# Side-chain replacements in a minibinder against carbonic anhydrase

The target, a carbonic anhydrase from Actinomycetota: MSKPTPTTPVTPSSAEHQTTRFDLSPRDRPGSGGIEAAIERNRAFAAAGGHQNAVVFPSLRLFVITCLDPRLDPAHFLGLKLSDAVVVRNVGGRVSPEVINDVAFIGQIAENVLPDGPLFEVAVIHHTQCGAGALADATFRRAYAQRIGADESELRDHAVLDPVATVTSDVLRLRSAPAIPARVTVSGHVYDVVTGLVQTILPAGIPSPGVEQPRPSLADSTP

The starting design, a 63-residue minibinder: SEEEAARAFKRWLGKVMADIVKVMREYGQSQELIDWAKEEEKKVKNIQEFLALFAEIVARMRQ

Here is the predicted structure of the unmutated complex.
Amino acid sequence: MSKPTPTTPVTPSSAEHQTTRFDLSPRDRPGSGGIEAAIERNRAFAAAGGHQNAVVFPSLRLFVITCLDPRLDPAHFLGLKLSDAVVVRNVGGRVSPEVINDVAFIGQIAENVLPDGPLFEVAVIHHTQCGAGALADATFRRAYAQRIGADESELRDHAVLDPVATVTSDVLRLRSAPAIPARVTVSGHVYDVVTGLVQTILPAGIPSPGVEQPRPSLADSTP
Amino acid sequence: SEEEAARAFKRWLGKVMADIVKVMREYGQSQELIDWAKEEEKKVKNIQEFLALFAEIVARMRQ
């Protein structure tokens, strides 16, 4: 009959830590995180054939416009695969004249490939806690306007303080733009950086009326 | 409460419509069309009525 003695082994198990000790301290490798690190990851992508079978025509017939915030990569929060969608990103995910031109360009290509029926959906996605909210601060906005030679009033409109309101106004810009084909649909959404969820504010609707042109038949594409 | 939900909806609607009017001005829409949209806003009580108004604004802006 023997009495057990309490023994407290508190040493954590870290076999990976013990077998190959690399000092990953940033002190010893300054500046190693730039584009060269990403290019090294690209070698594995290519070796695994990750680029093979990519296609030019977006598999989801989707054009995403969203913020350039690093937390908002559509490949991650929408689960997009390579070739699923066209993606445009800028400060605030805003619909500028240049973004309208990008949508119109893709629309023209799509018209040449798809003689009738819907072309694609544009999804505008703004987000909570957006850094473009800095443009609502007068001191920041004035300094930034001087830096880039911009009109301060246009920069004020660019701010994203209420993403529900801003995404709605940007959907209106796209739906009202004469350069965008009538067969393009537009939706508006808000991504909540706290919950990770996308909420639709303006669902994709019937394509907007365009200039007078022969209407395509929708009977062949209706389920 | 139902009264709190209605006030929250009208506050939301007011913010959204203010931005819509701003875009209408940006696209050079007449003051008459803008005034019409503001009068129609007063009649909107829920999201489905707002979506209908929004579609009508788009249609009139493209005329």

The site centers on a target helix running through V164, T168, L172 and S176. Its arginines, R173 and R175, supply positive charge, while the acidic D157 and D162 lie nearby and L202 and P203 add nonpolar surface. The binder meets this site with helices 1 and 3. Below, residues numbered up to 63 are the binder's, and those from 100 upward are the target's.

Every structure and binding outcome here is computed rather than measured. Each variant is made from, and compared with, the working design, meaning the best one so far.

## Along the target's central helix

Does D19E, in binder helix 1, leave binding unchanged?

Result: No, predicted binding goes up, and D19E enters the working design. Either acid rests against target A165, and binder V16 now touches A165 too. Glutamate keeps the charge and adds a methylene group, which may let the helices settle together more comfortably.

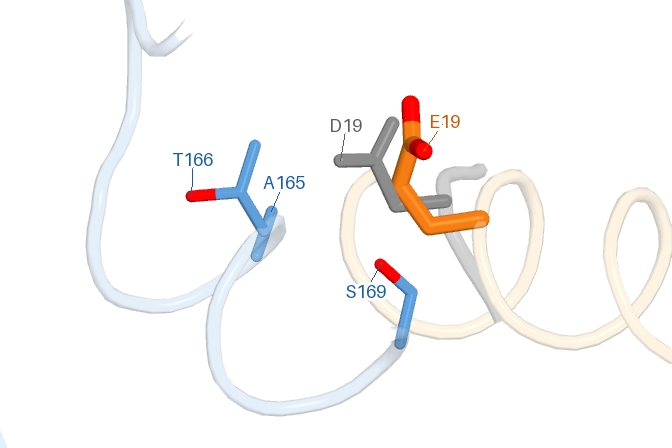
D19E near target A165, T166 and S169, with the old side chain gray, the new one orange and target residues blue. Dashes in these pictures mark polar contacts in a single prediction; some don't hold up in repeat predictions, and the text doesn't count them.

Would R62M, at the end of helix 3, be a step backward for this binder?

Result: Yes, modelled binding worsens, so R62 stays. Arginine donates a hydrogen bond to the backbone of target R175, which a methionine side chain cannot do. That loss is a plausible cause, though the variant cannot be placed reliably on the target.

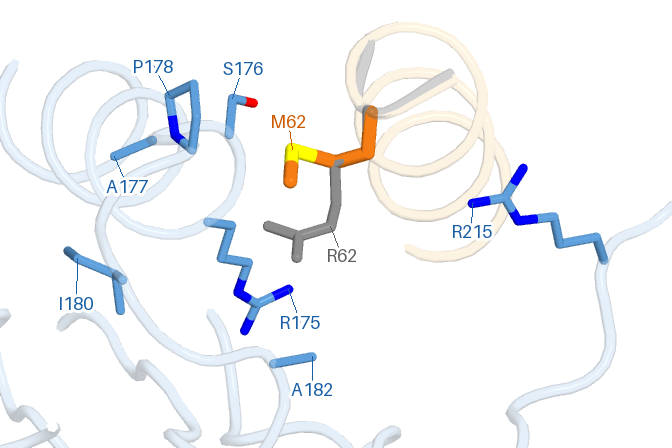
R62M laid onto the earlier design's pose, near target R175, S176, A177 and I180.

Does the V23Q variant, altered in helix 1, gain or lose affinity for the target?

Result: It loses a great deal of predicted affinity. V23 nestles among target S169, L172 and R173, whereas the glutamine variant has no dependable binding position. A longer, polar side chain probably fits poorly here and is costly to bury.

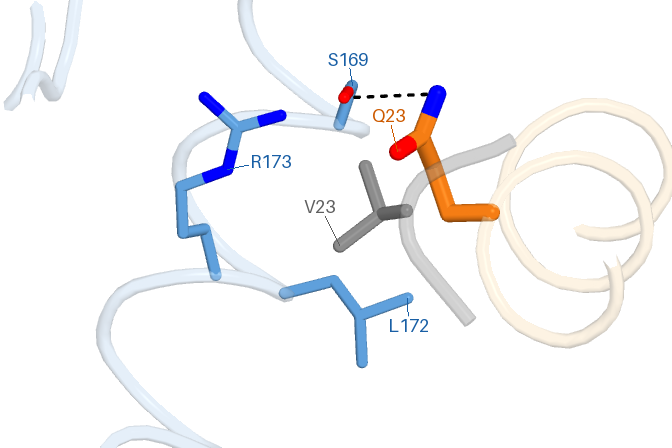
V23Q with target S169, L172 and R173.

Does K15Q+R60I, spanning helices 1 and 3, leave binding as it is?

Result: No, computed binding goes down. In the working design K15 only grazes target D162 and A165; Q15 grazes D162, and position 60 has no lasting contact either way. The binder shifts, giving R62 new contacts but separating V16 from target A165 and F54 from T168. Neither replacement can be blamed alone.

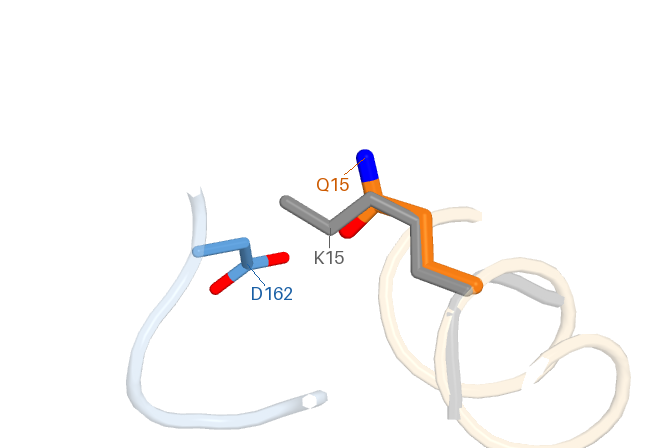
K15Q near target D162, with the old binder laid onto the new pose.

Would Y27I+E56I, also in helices 1 and 3, set the binder back?

Result: Yes, binding is predicted to worsen. Y27 lies against target R173 and S176 and hydrogen-bonds to the R173 backbone, while E56 merely brushes target R215. Isoleucine removes the polar group at each position, but with paired replacements and an uncertain placement, the cause remains open.

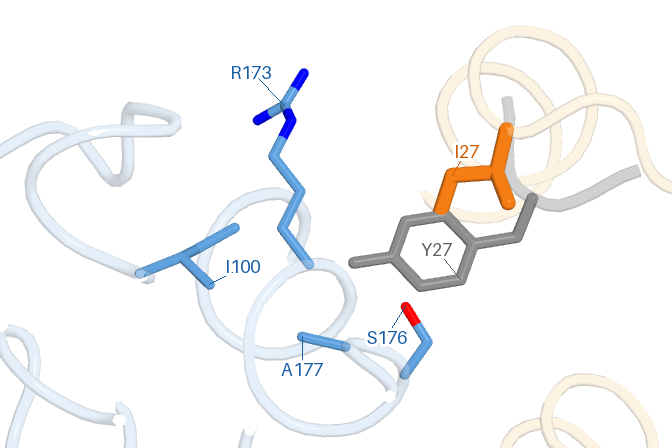
Y27I with target I100, R173, S176 and A177.

Is affinity gained or lost with F54L, in helix 3?

Result: Neither; predicted affinity is about the same, and F54 stays. Its ring spans target T168, V171, L172, R175 and L202, of which leucine retains only L202. As the binder shifts, V16 leaves A165, but E19 hydrogen-bonds to S169, and R62 touches S176 and bonds to the A177 backbone. These gains may offset the lost packing.

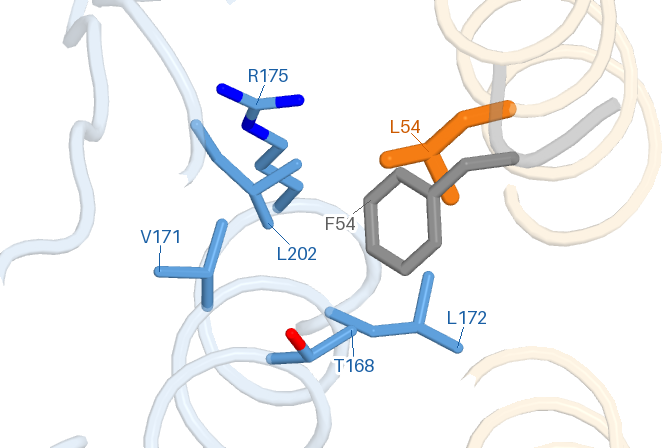
F54L with target T168, V171, L172, R175 and L202.

## Around target R173 and L172

Is binding unchanged by E26R, late in helix 1?

Result: No, predicted binding drops sharply. E26 forms a salt bridge with target R173, and the variant finds no convincing position. Reversing the charge likely turns attraction into repulsion.

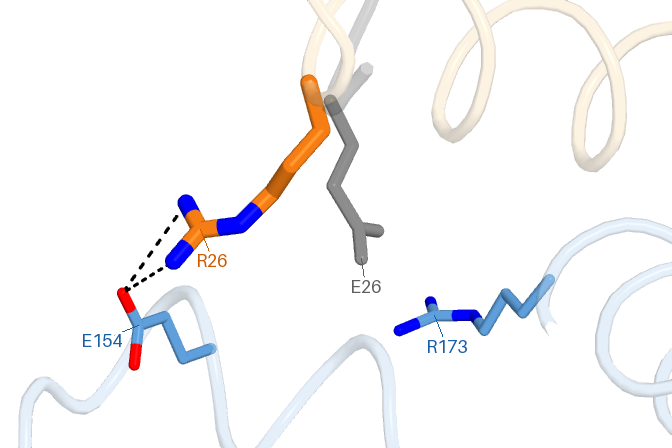
E26R with target E154 and R173.

Would E26L, an uncharged replacement at the same position, be a step backward?

Result: Yes, a large one in modelled binding, again without a reliable placement. Leucine neither repels target R173 nor pairs with it, which suggests that losing the salt bridge is damaging in itself. E26 stays.

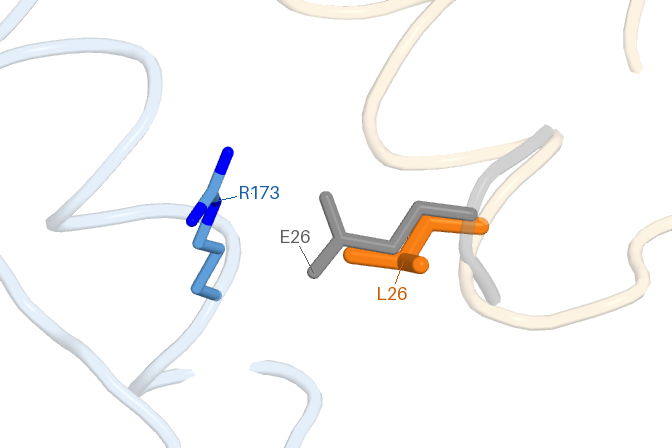
E26L beside target R173.

Does the I20Y+V58L variant gain or lose affinity?

Result: It is predicted to lose heavily. I20, in helix 1, contacts target T168 and L172, and V58, in helix 3, leans on R175. Both replacements add bulk, so crowding is a reasonable guess, but the variant's placement is uncertain and their effects cannot be separated.

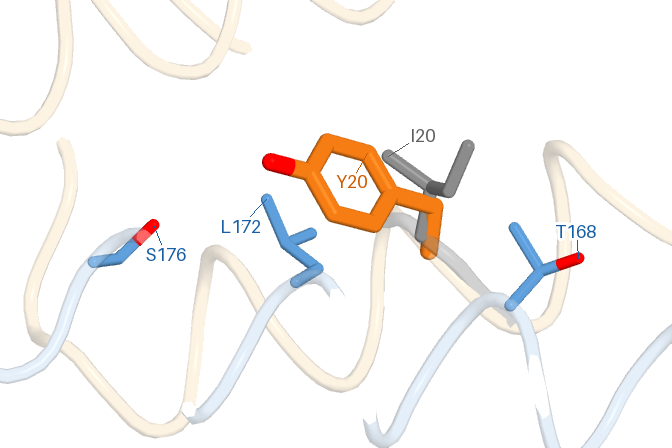
I20Y laid onto the earlier design's pose, near target T168, L172 and S176.

## From target V164 across to L202 and P203

Does W12R, in helix 1, leave binding unchanged?

Result: No, predicted binding goes up greatly, and W12R joins D19E in the working design. W12 rests on target V164, whereas R12 has no consistent partner in the shifted complex. The contacts do not explain the gain, although a flexible, positive side chain may suit a neighborhood containing target D162 and D220.

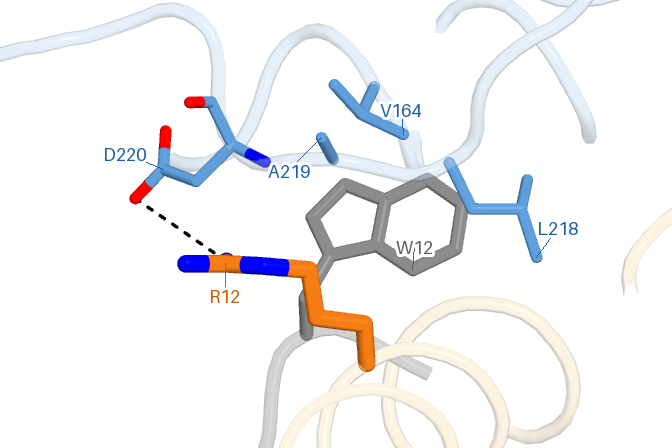
W12R with target V164, L218, A219 and D220.

Would F54N, in helix 3, move the binder backward?

Result: Yes, computed binding worsens. Asparagine hydrogen-bonds to target R175 but gives up the ring's broad contact, including V171, L172 and L202. New contacts between binder R12 and target L218 do not make up the difference. Given the earlier tolerance of leucine, position 54 seems to prefer a nonpolar side chain.

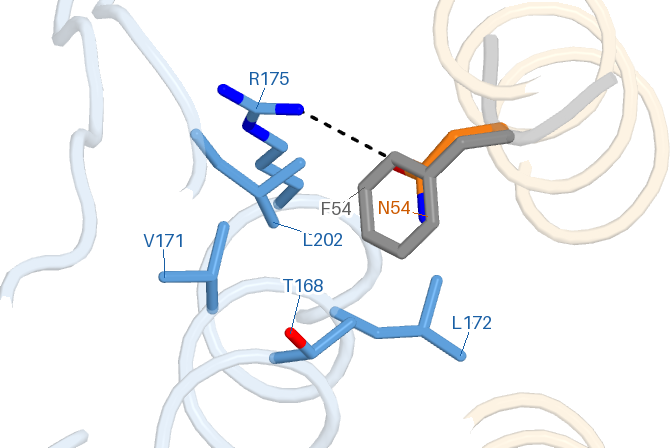
F54N with target T168, V171, L172, R175 and L202.

Does V16K, in helix 1, raise or lower affinity?

Result: It lowers predicted affinity. Valine sits against target A165 and T168; lysine keeps T168 but trades A165 for V164. Its long, charged side chain probably suits this close approach of helices less well than compact valine.

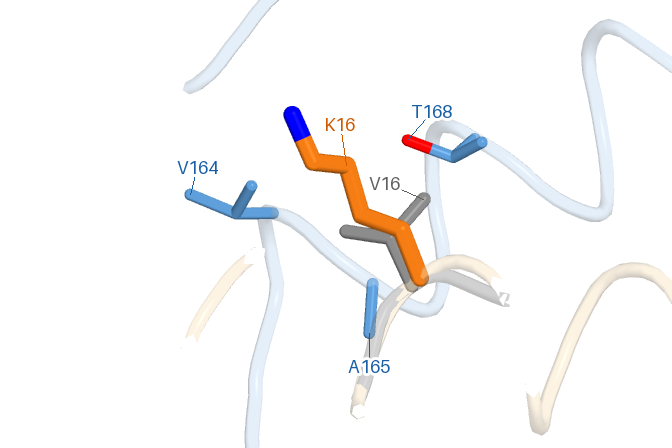
V16K near target V164, A165 and T168, with the old binder laid onto the new pose.

Does binding stay the same with L51I+F54L, both in helix 3?

Result: No, modelled binding goes down. I51 keeps target P203 and adds P216, while L54 holds L172 and L202 but loses T168, V171 and R175. Binder R12 and F50 also gain contacts, so new contacts alone are no guarantee. F54L was roughly neutral before W12R arrived, but that different background prevents assigning the loss to L51I.

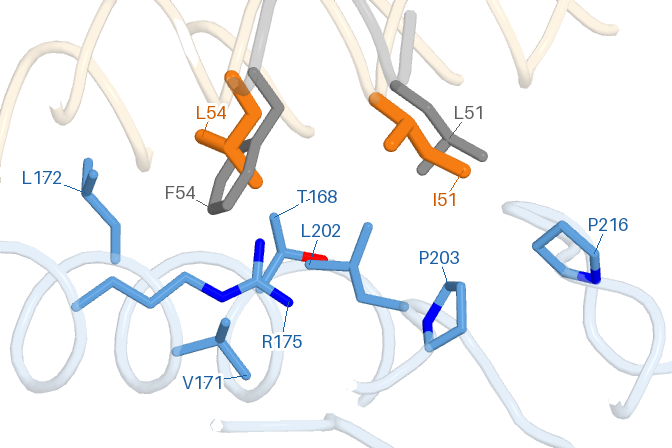
L51I+F54L with target residues including T168, L172, L202, P203 and P216.

## Target S176 and the charged flanks

Would Y27T, in helix 1, be a step backward?

Result: No, predicted binding more or less stands still, and Y27 is retained. Threonine gives up tyrosine's contacts with target R173 and S176, backbone hydrogen bond included. These appear dispensable, so their loss alone is unlikely to explain Y27I+E56I.

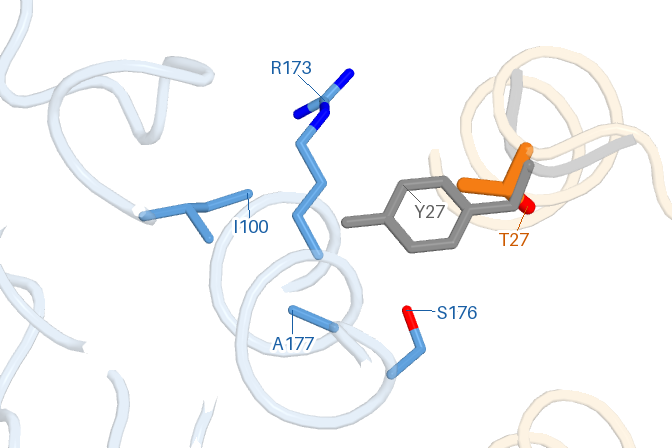
Y27T with target I100, R173, S176 and A177.

With W12R now in the working design, does E26R gain or lose affinity?

Result: It loses predicted affinity by a wide margin. This time R26 forms a salt bridge with target D157, in place of the one from E26 to R173. Salt bridges are apparently not interchangeable: every replacement tried here points to the value of an acid facing R173.

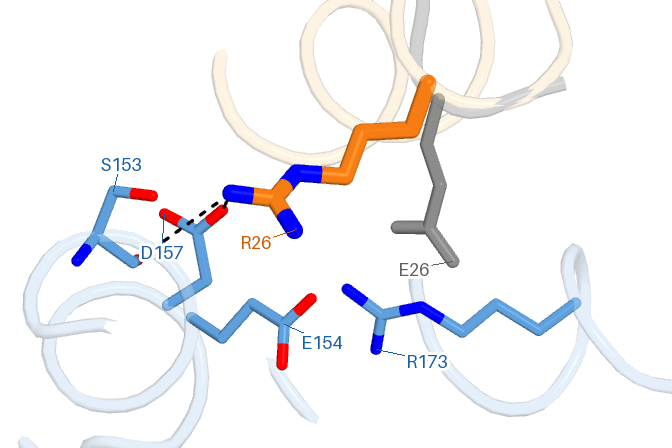
E26R with target S153, E154, D157 and R173.

Does M61H, near the end of helix 3, leave binding unchanged?

Result: No, computed binding falls steeply. Methionine touches target L172 and S176. Histidine stays against S176 and hydrogen-bonds to it, but loses L172. The new polar bond seems a poor exchange for covering that nonpolar side chain.

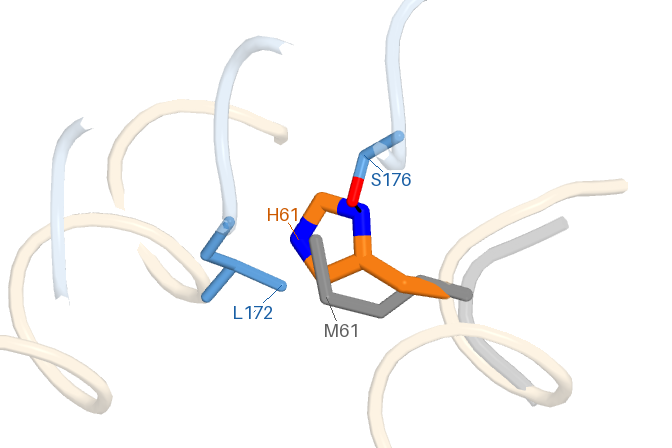
M61H with target L172 and S176.

Would K15R+A55D, in helices 1 and 3, be a step backward?

Result: No, it is a predicted step forward, and both replacements join the working design. Where K15 only skims target D162 and A165, R15 forms a salt bridge with D162. A55 has no regular partner, but D55 pairs with target R175. Each complements a target charge, though neither is tested alone, so the credit belongs to the pair.

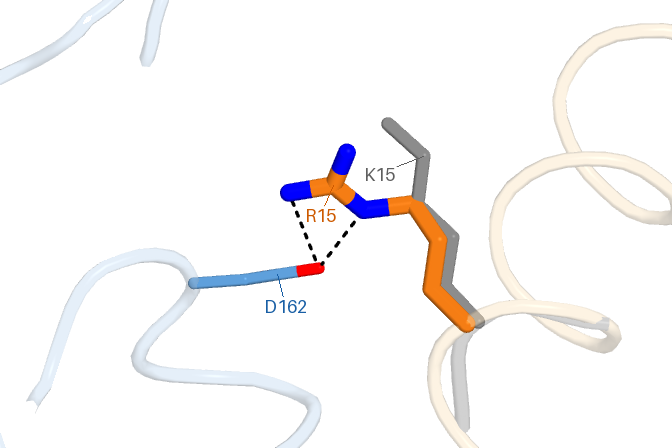
K15R beside target D162.

Is affinity gained or lost with M61G, in helix 3?

Result: Predicted affinity is lost, so M61 stays. Glycine has no side chain to reach target L172 or S176, and the binder shifts, with E26 gaining packing against R173. As with histidine, uncovering L172 is a likely cost; glycine also tends to loosen helices.

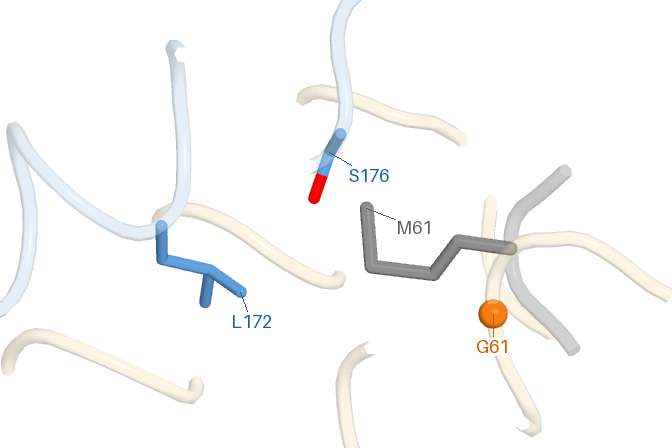
M61G with target L172 and S176.

## The whole interface

The best design overall carries W12R+K15R+D19E+A55D. It is predicted to bind far better than the starting design, and its interface is modelled with confidence. In this complex, binder R12 forms a salt bridge with target D162, lies against V164 and L218, and hydrogen-bonds to the L218 backbone. Binder F9, I47 and F50 also gather around L218.

Its sequence: SEEEAARAFKRRLGRVMAEIVKVMREYGQSQELIDWAKEEEKKVKNIQEFLALFDEIVARMRQ

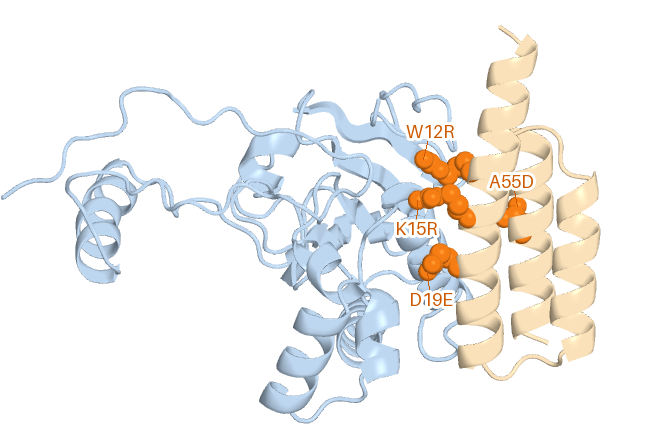
The final complex, with the target pale blue, the binder pale orange and side chains that differ from the start as orange spheres.

The predictions favor a nonpolar center against the target helix: compact V16 and V23, flexible M61 reaching target L172, and a sizeable hydrophobic residue at 54, where phenylalanine makes the broadest contact. I20 and V58 complete this surface, while position 27 can accept threonine. Around the center, they favor complementary charges: above all E26 facing target R173 and arginine at 12 near D162, along with the pair of R15 and D55 facing D162 and R175. At 19, glutamate is preferred to aspartate.

The predictions argue against removing the acid at 26, putting polar or charged side chains into the nonpolar center, enlarging 20 and 58 together, stripping the side chain from 61, or exchanging the hydrogen-bonding R62 for methionine.